# Editing a minibinder against a gp53-like domain

Our target was a gp53-like domain-containing protein from Enterobacteriaceae.

Target sequence: MMSGNGYIYIPCIATTGNPVKLMLQRGTVATQKGADAGYALPFAFPYAGLFATGNRGTSGYNAAMNVRIASRTHISIQNWLPSGEGTEDCCFIALGY

Starting binder: SMSKAKKELKKLIKELKKLAKKVKKLGDEELKEEVDLLIVVTEAVLAFAKIVQKNAKSEKEYEMYMNVIKNAIKQLKAKLKSLEAKYEAKKNS

A model of the two together, with the target as the first chain:
């Protein structure tokens, strides 16, 4: 696993028996509190993003982060913390090919 | 714990494969593709959980990705329930 932002390829066997090589990206991004916005992935997926999720990247009180694929180049992150209080880090993974 | 998370992911994969067989009998290609994709995603999350367990550099990094994996499991379970509901609706129509 690479430190900071990074990616790995995960060999997976699909239910059809065909091997599938997926790219899993990981990183941390400062997200605007109270916003639902797009953030560039560290690496563009060649074809499509499939799944993304994340959590607050620091200890402290709970903060809901809704993370999902927006495109092969971006994820969307809805930061439920109150607006006007700056940013909060989101630690994420994104899976695609 | 990561062991618990891995067990939950393996259980999800088994449940998804059972659903895939049911959907195949139904002949709904679009729903079958949705279920197959979710199996692939869930297997990838399991692979990531194993990598984190083996390679986390610190307790902080381990806990951070444990929480990300727990969120993934919640989302994957919700997607499974949604696909099961689609299957039941189509089976009964």
């Amino acid at each position: 696993m690479m430190s900071g932002n990074g990616y790995i390829y995960i060999p997976c066997i699909a239910t059809t028996g065909n091997p599938v090589k997926l790219m899993l990206q990981r990183g941390t991004v400062a997200t605007q509190k109270g916003a639902d916005a797009g953030y560039a992935l560290p690496f563009a997926f060649p074809y499509a993003g499939l799944f993304a999720t994340g959590n607050r990247g620091t200890s402290g009180y709970n903060a809901a982060m809704n993370v999902r694929i927006a495109s092969r180049t971006h994820i969307s992150i809805q930061n439920w913390l109150p607006s006007g209080e700056g940013t909060e880090d989101c630690c994420f993974i994104a899976l695609g090919y | 714990s990561m062991s618990k998370a891995k067990k939950e992911l393996k259980k999800l994969i088994k449940e998804l494969k059972k659903l895939a067989k049911k959907v195949k009998k139904l002949g709904d290609e679009e729903l079958k593709e949705e279920v197959d994709l979710l199996i692939v995603v869930t297997e990838a999350v399991l692979a990531f959980a194993k990598i984190v367990q083996k390679n986390a550099k610190s307790e902080k990094e381990y806990e951070m990705y444990m929480n990300v994996i727990k969120n993934a499991i919640k989302q994957l379970k919700a997607k499974l329930k949604s696909l099961e509901a689609k299957y039941e609706a189509k089976k009964n129509s």

Every structure here, and every gain, loss or tie, was computed rather than measured.

## Arginine in place of Lys17, alanine in place of Ile39, asparagine in place of Glu61

These binder edits left the prediction essentially unchanged, so we kept the starting design. Positions 17 and 39 made no lasting contact before or after. Asn61 gave up a faint touch on the target's Met1 and Arg26, while the binder's Glu59 formed a salt bridge with that arginine.

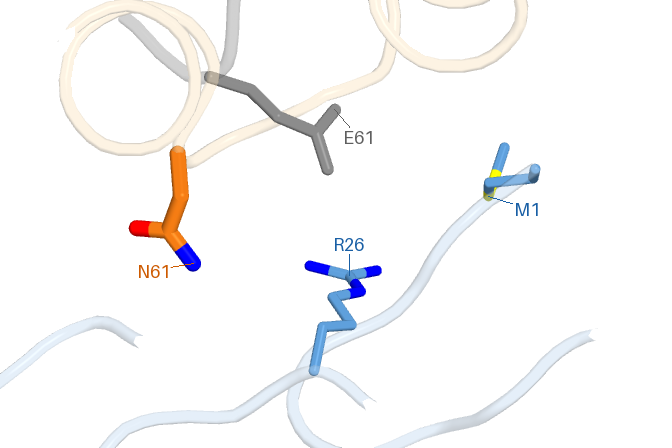
Asparagine in place of Glu61 near Met1 and Arg26, with the old side chain gray, the new one orange and target residues blue. In every panel, a dashed line is a polar contact in that particular model; the text counts only contacts that most of the models share.

## Proline in place of Asp36, methionine in place of Phe48, tyrosine in place of Leu76

This step brought a large predicted loss and was dropped. The binder could no longer be placed reliably. Phe48, in helix 2, had covered the target's Met1, Leu24 and Ile93. Losing its ring may have hurt, but so might a proline within that helix.

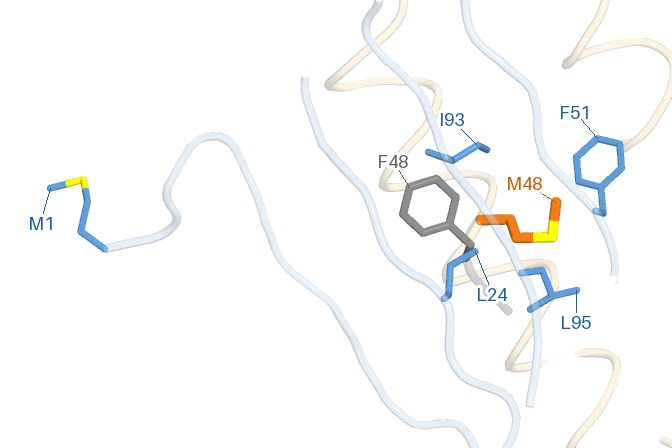
Methionine in place of Phe48, with the target's Met1, Leu24, Phe51, Ile93 and Leu95.

## Isoleucine in place of Leu76

The prediction hardly moved, and the starting design stayed. Leu76, in helix 3, had only grazed the target's Phe51, so losing that contact probably cost little.

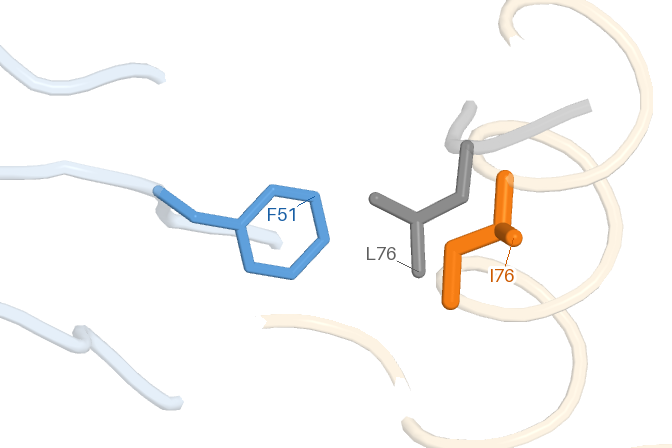
Isoleucine in place of Leu76, beside the target's Phe51.

## Tyrosine in place of Lys32, leucine in place of Lys57, tyrosine in place of Asn71

This trio came out far behind in the prediction, with no dependable binding arrangement, and was discarded. Only Asn71 had held a steady contact, a hydrogen bond to the backbone of the target's Gly54. That makes it a suspect, though it was not changed alone.

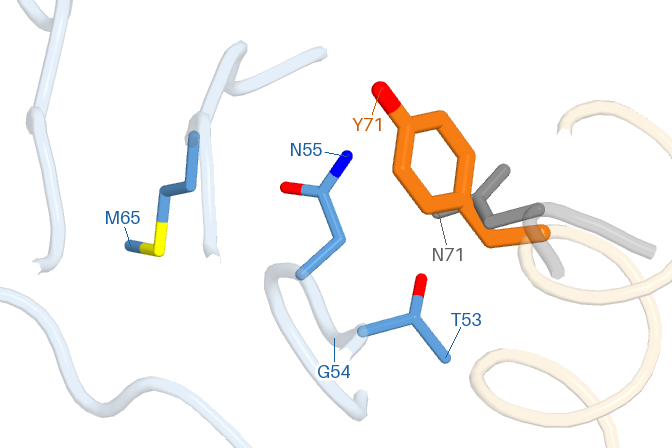
Tyrosine in place of Asn71, with the target's Thr53, Gly54, Asn55 and Met65.

## Glycine in place of Ala44

Here we saw a predicted gain, and this became the best design so far. Alanine had rested against the target's Ile10 and Leu95; glycine merely brushed those, Leu22 and Leu24. Glycine usually destabilizes helices, and the contacts don't readily explain the gain. Perhaps helix 2 settled differently, since its Val41 moved from the target's Leu95 to Leu50.

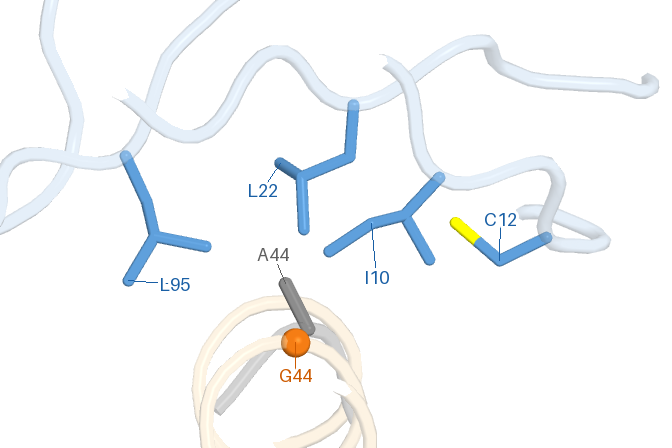
Glycine in place of Ala44, with the target's Ile10, Cys12, Leu22 and Leu95.

## Serine in place of Asp36, tyrosine in place of Phe48, leucine in place of Tyr65

The predicted result was a tie, so we left these behind. Tyr48 kept the contacts with the target's Leu24 and Ile93, suggesting either ring suits that hydrophobic patch. Leu65 traded tyrosine's contacts, including a hydrogen bond to the target's Arg26, for Met2. Position 36 still just skimmed the target's Thr15.

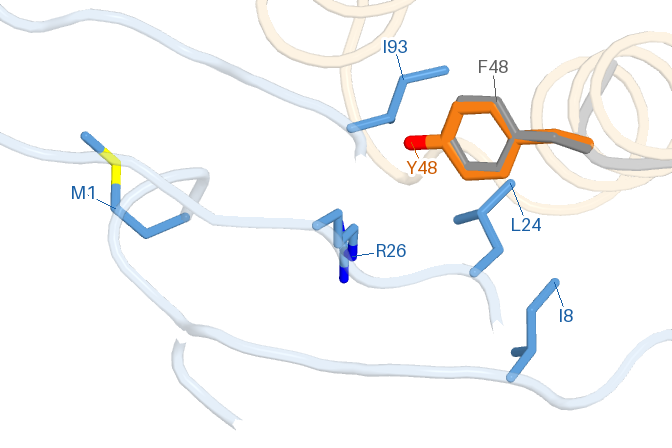
Tyrosine in place of Phe48, with the target's Met1, Ile8, Leu24, Arg26 and Ile93.

## Isoleucine in place of Val41, alanine in place of Gly44, tyrosine in place of Ile51

Together these came out ahead in the prediction and were carried forward, undoing the glycine edit. Ile41 kept the target's Phe51 and exchanged Leu50 for Leu95, which Ala44 also met. Tyr51 extended its position's reach from the target's Ile8 to Met2. Fuller hydrophobic coverage may have helped, but we cannot credit any single edit.

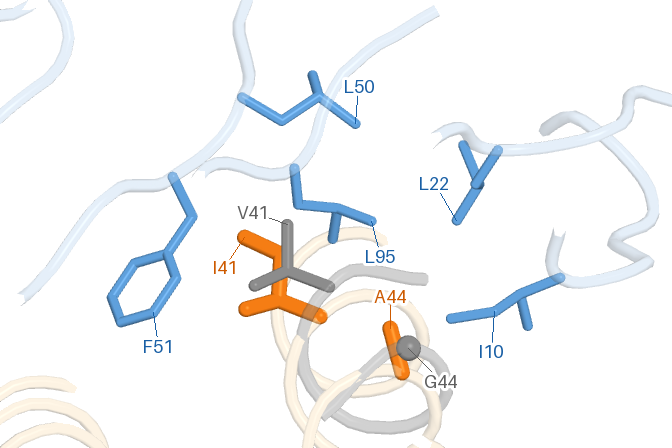
Isoleucine in place of Val41 and alanine in place of Gly44, with the target's Ile10, Leu22, Leu50, Phe51 and Leu95.

## Leucine in place of Val40, glutamine in place of Glu43, isoleucine in place of Val45

A predicted gain followed, and we kept all three. Leu40 lay against the target's Cys12 and Leu22, and Ile45 against its Phe51, where the valines had scarcely reached. An extra carbon apiece plausibly closed small gaps. Position 43 had no persistent contact either way.

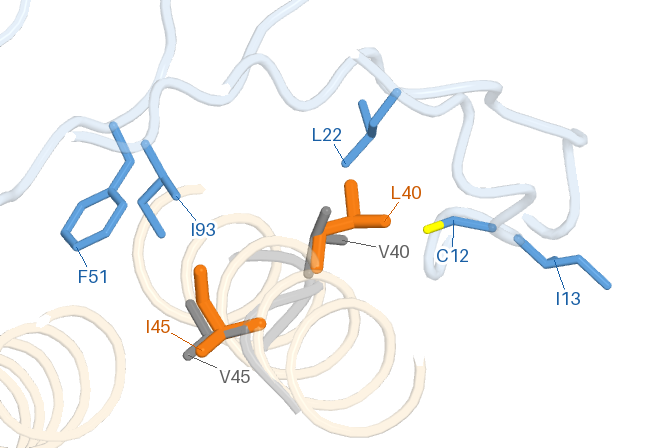
Leucine in place of Val40 and isoleucine in place of Val45, with the target's Cys12, Ile13, Leu22, Phe51 and Ile93.

## Leucine in place of Lys32

This drew level with the best design so far in the prediction and was not kept. A glancing contact with the target's Thr15 disappeared, apparently too peripheral to matter.

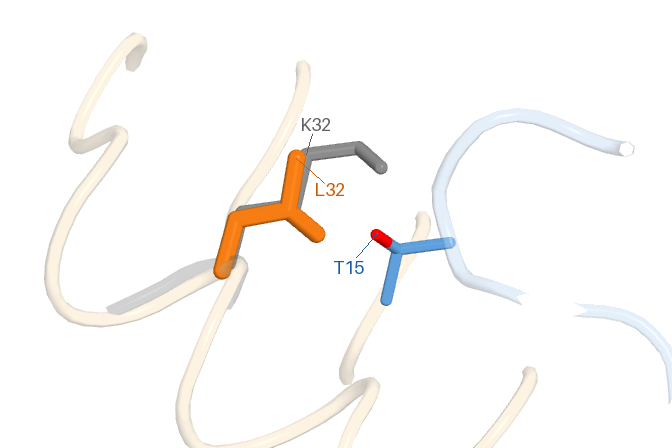
Leucine in place of Lys32, near the target's Thr15.

## Valine in place of Ile39, glutamate in place of Lys57

The pair came out ahead in the prediction and became the best design so far. Val39 gained contact with the target's Thr15, while loop position 57 stayed against its Met1 despite the reversed charge. The binder's Leu40 shifted onto the target's Ala14 and Val20, and Gln43 took over Cys12. Helix 2 may have seated better, though either edit could be responsible.

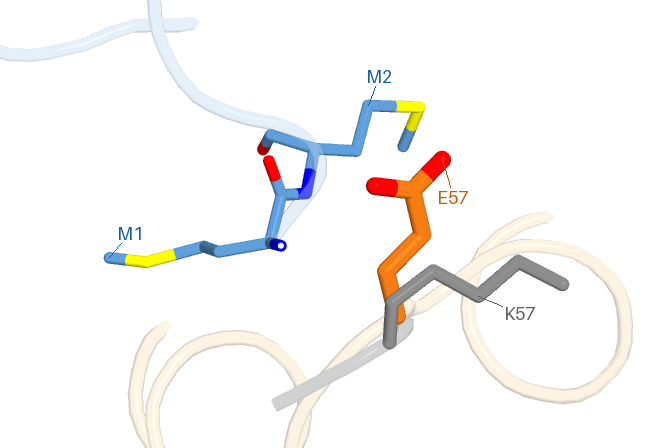
Glutamate in place of Lys57, with the target's Met1 and Met2.

## Aspartate in place of Glu57

We saw no real predicted change, and glutamate stayed. Aspartate kept the target's Met1 and added a hydrogen bond to its Met2 backbone. Bonds to a potentially mobile chain end may be worth little.

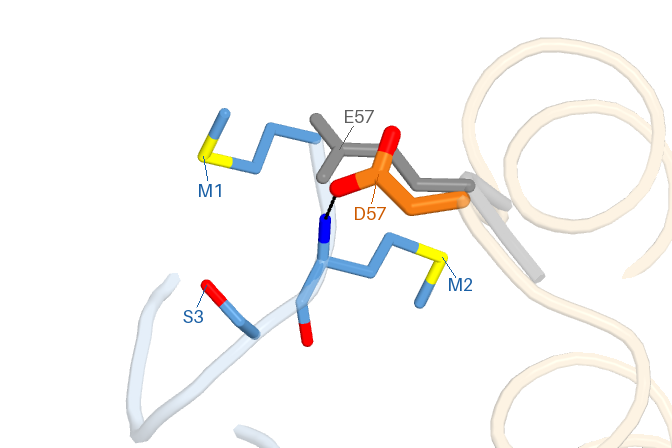
Aspartate in place of Glu57, with the target's Met1, Met2 and Ser3.

## Asparagine in place of Asp36, leucine in place of Ile45, aspartate in place of Glu57

This step was neutral in the prediction and was set aside. By now Asp36 hydrogen-bonded to the target's Thr15; asparagine preserved that bond and added one to its backbone. Leu45 only grazed the target's Ile93, and Asp57 again bonded to the Met2 backbone. Extra hydrogen bonds brought no net benefit.

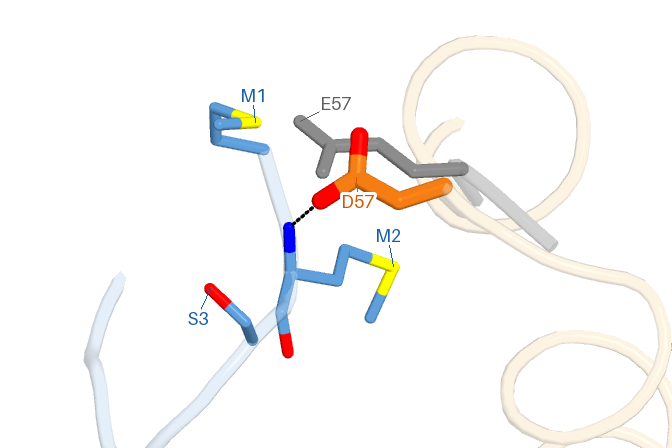
Aspartate in place of Glu57, shown with Met1, Met2 and Ser3 of the target.

## Methionine in place of Leu37, valine in place of Ala44, arginine in place of Asn71

The predicted loss was large, and none was kept. Met37 retained the target's Leu50. Val44 added its Leu22 and Leu24, and Arg71 bonded to the backbones of its Gly54 and Met65. Yet the binder's Gln43 lost the target's Cys12 and a hydrogen bond to the Ile13 backbone. Bulkier side chains may have pushed the helices out of position.

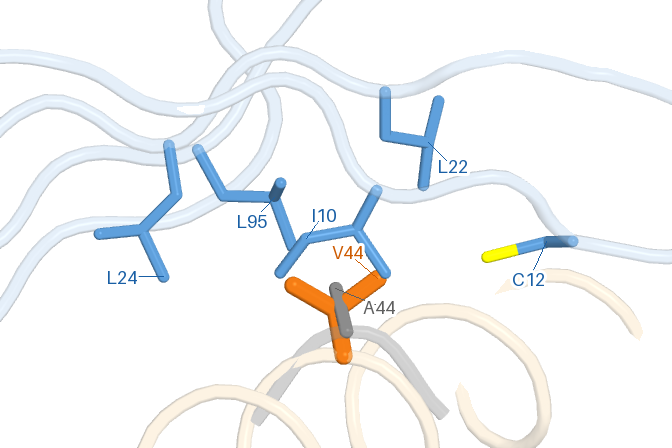
Valine in place of Ala44, with the target's Ile10, Cys12, Leu22, Leu24 and Leu95.

## Proline in place of Ser58

The prediction held steady, and serine remained. Neither residue engaged the target, and this loop seemed to tolerate proline. The binder's Ala56 picked up the target's Met2 as Glu57 released Met1.

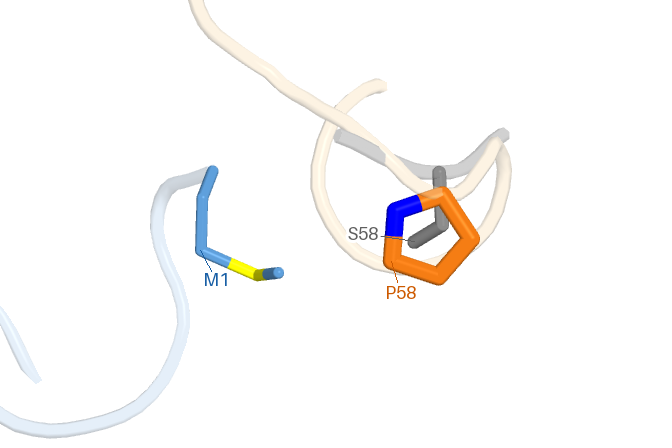
Proline in place of Ser58, near the target's Met1.

## Glutamate in place of Asp36, alanine in place of Leu40

These came out behind in the prediction and were dropped. Glu36 lost the hydrogen bond to the target's Thr15, and Ala40 no longer reached its Ala14 and Val20. The binder's Val39 and Gln43 lost their contacts too, suggesting this stretch of helix had loosened.

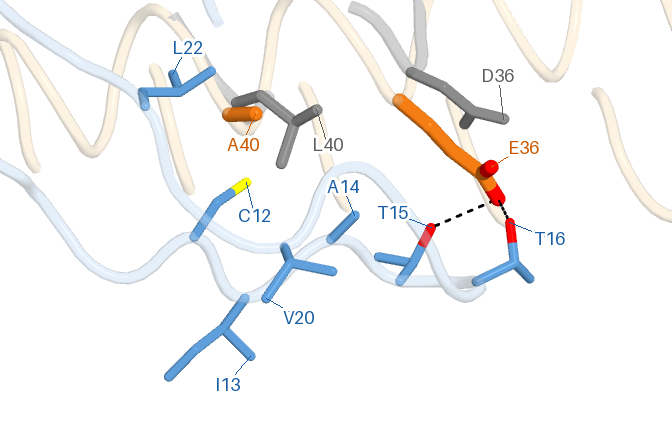
Alanine in place of Leu40 and glutamate in place of Asp36, with the target's Cys12 through Thr16, Val20 and Leu22.

## Tryptophan in place of Tyr65

The prediction called this even, so tyrosine stayed. The larger ring kept the target's Arg26, Cys91 and Ile93 and added Met2 and Phe92, but lost a hydrogen bond to the Gly27 backbone. Those changes may have cancelled out.

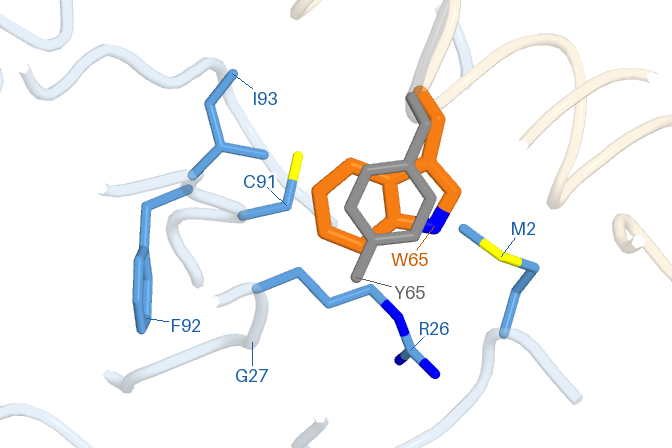
Tryptophan in place of Tyr65, with the target's Met2, Arg26, Gly27, Cys91, Phe92 and Ile93.

## Glutamine in place of Leu40, valine in place of Phe48, proline in place of Glu61

A steep predicted loss ruled these out, and the binder's placement became uncertain. Leu40 had covered the target's Ala14 and Val20, Phe48 its Leu24, Arg26 and Ile93, and Glu61 its Met2. Added polarity, a lost ring or proline in helix 3 could each be responsible.

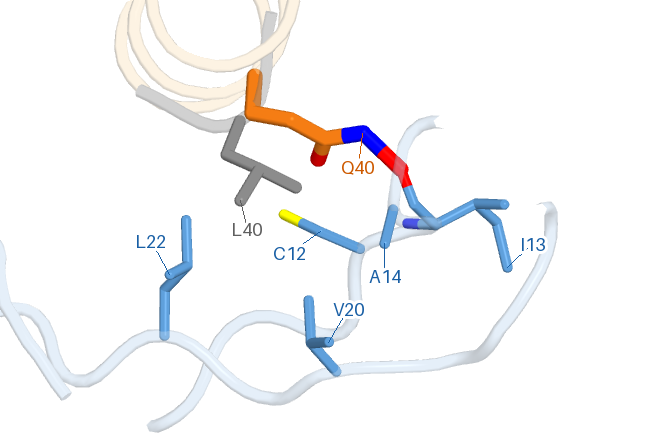
Glutamine in place of Leu40, with the target's Cys12, Ile13, Ala14, Val20 and Leu22.

## What this target wants

The overall best design emerged when Val39 and Glu57 joined Leu40, Ile41, Gln43, Ile45 and Tyr51. It came out far ahead of the start in the prediction, with a confidently modelled interface.

Final binder: SMSKAKKELKKLIKELKKLAKKVKKLGDEELKEEVDLLVLITQAILAFAKYVQKNAESEKEYEMYMNVIKNAIKQLKAKLKSLEAKYEAKKNS

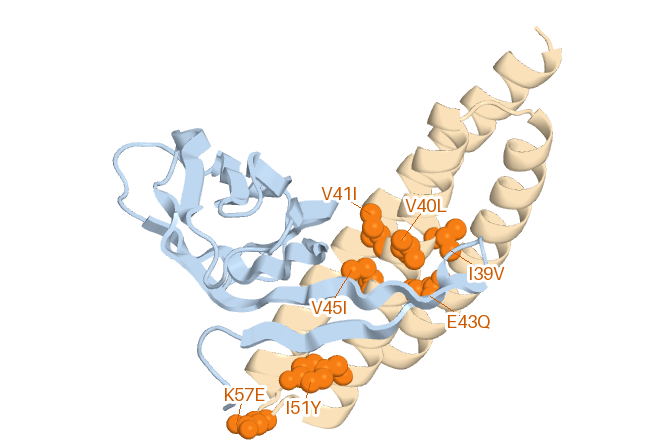
The final complex, with the target pale blue, the binder pale orange and side chains that differ from the start as orange spheres.

The predictions favored hydrophobic coverage of the target's strands. On binder helix 2, that meant leucine at 37 and 40, isoleucine at 41, alanine or glycine at 44 facing the target's Ile10 and Leu95, and an aromatic ring at 48 over its Leu24 and Ile93. Tyr51 extended that coverage. On helix 3, Met64, Val68 and a tolerant position 65 surrounded the target's Cys91.

Polar binder residues supplied hydrogen bonds: aspartate or asparagine at 36 to the target's Thr15, Gln43 to its Ile13 backbone, Asn71 to its Gly54 backbone and Gln75 to its Thr53.

The predictions disfavored designs with a small or polar residue at 40, no ring at 48, more bulk at 44 or 71, or proline in a contacting helix. Each warning comes from combined edits, so individual blame remains uncertain.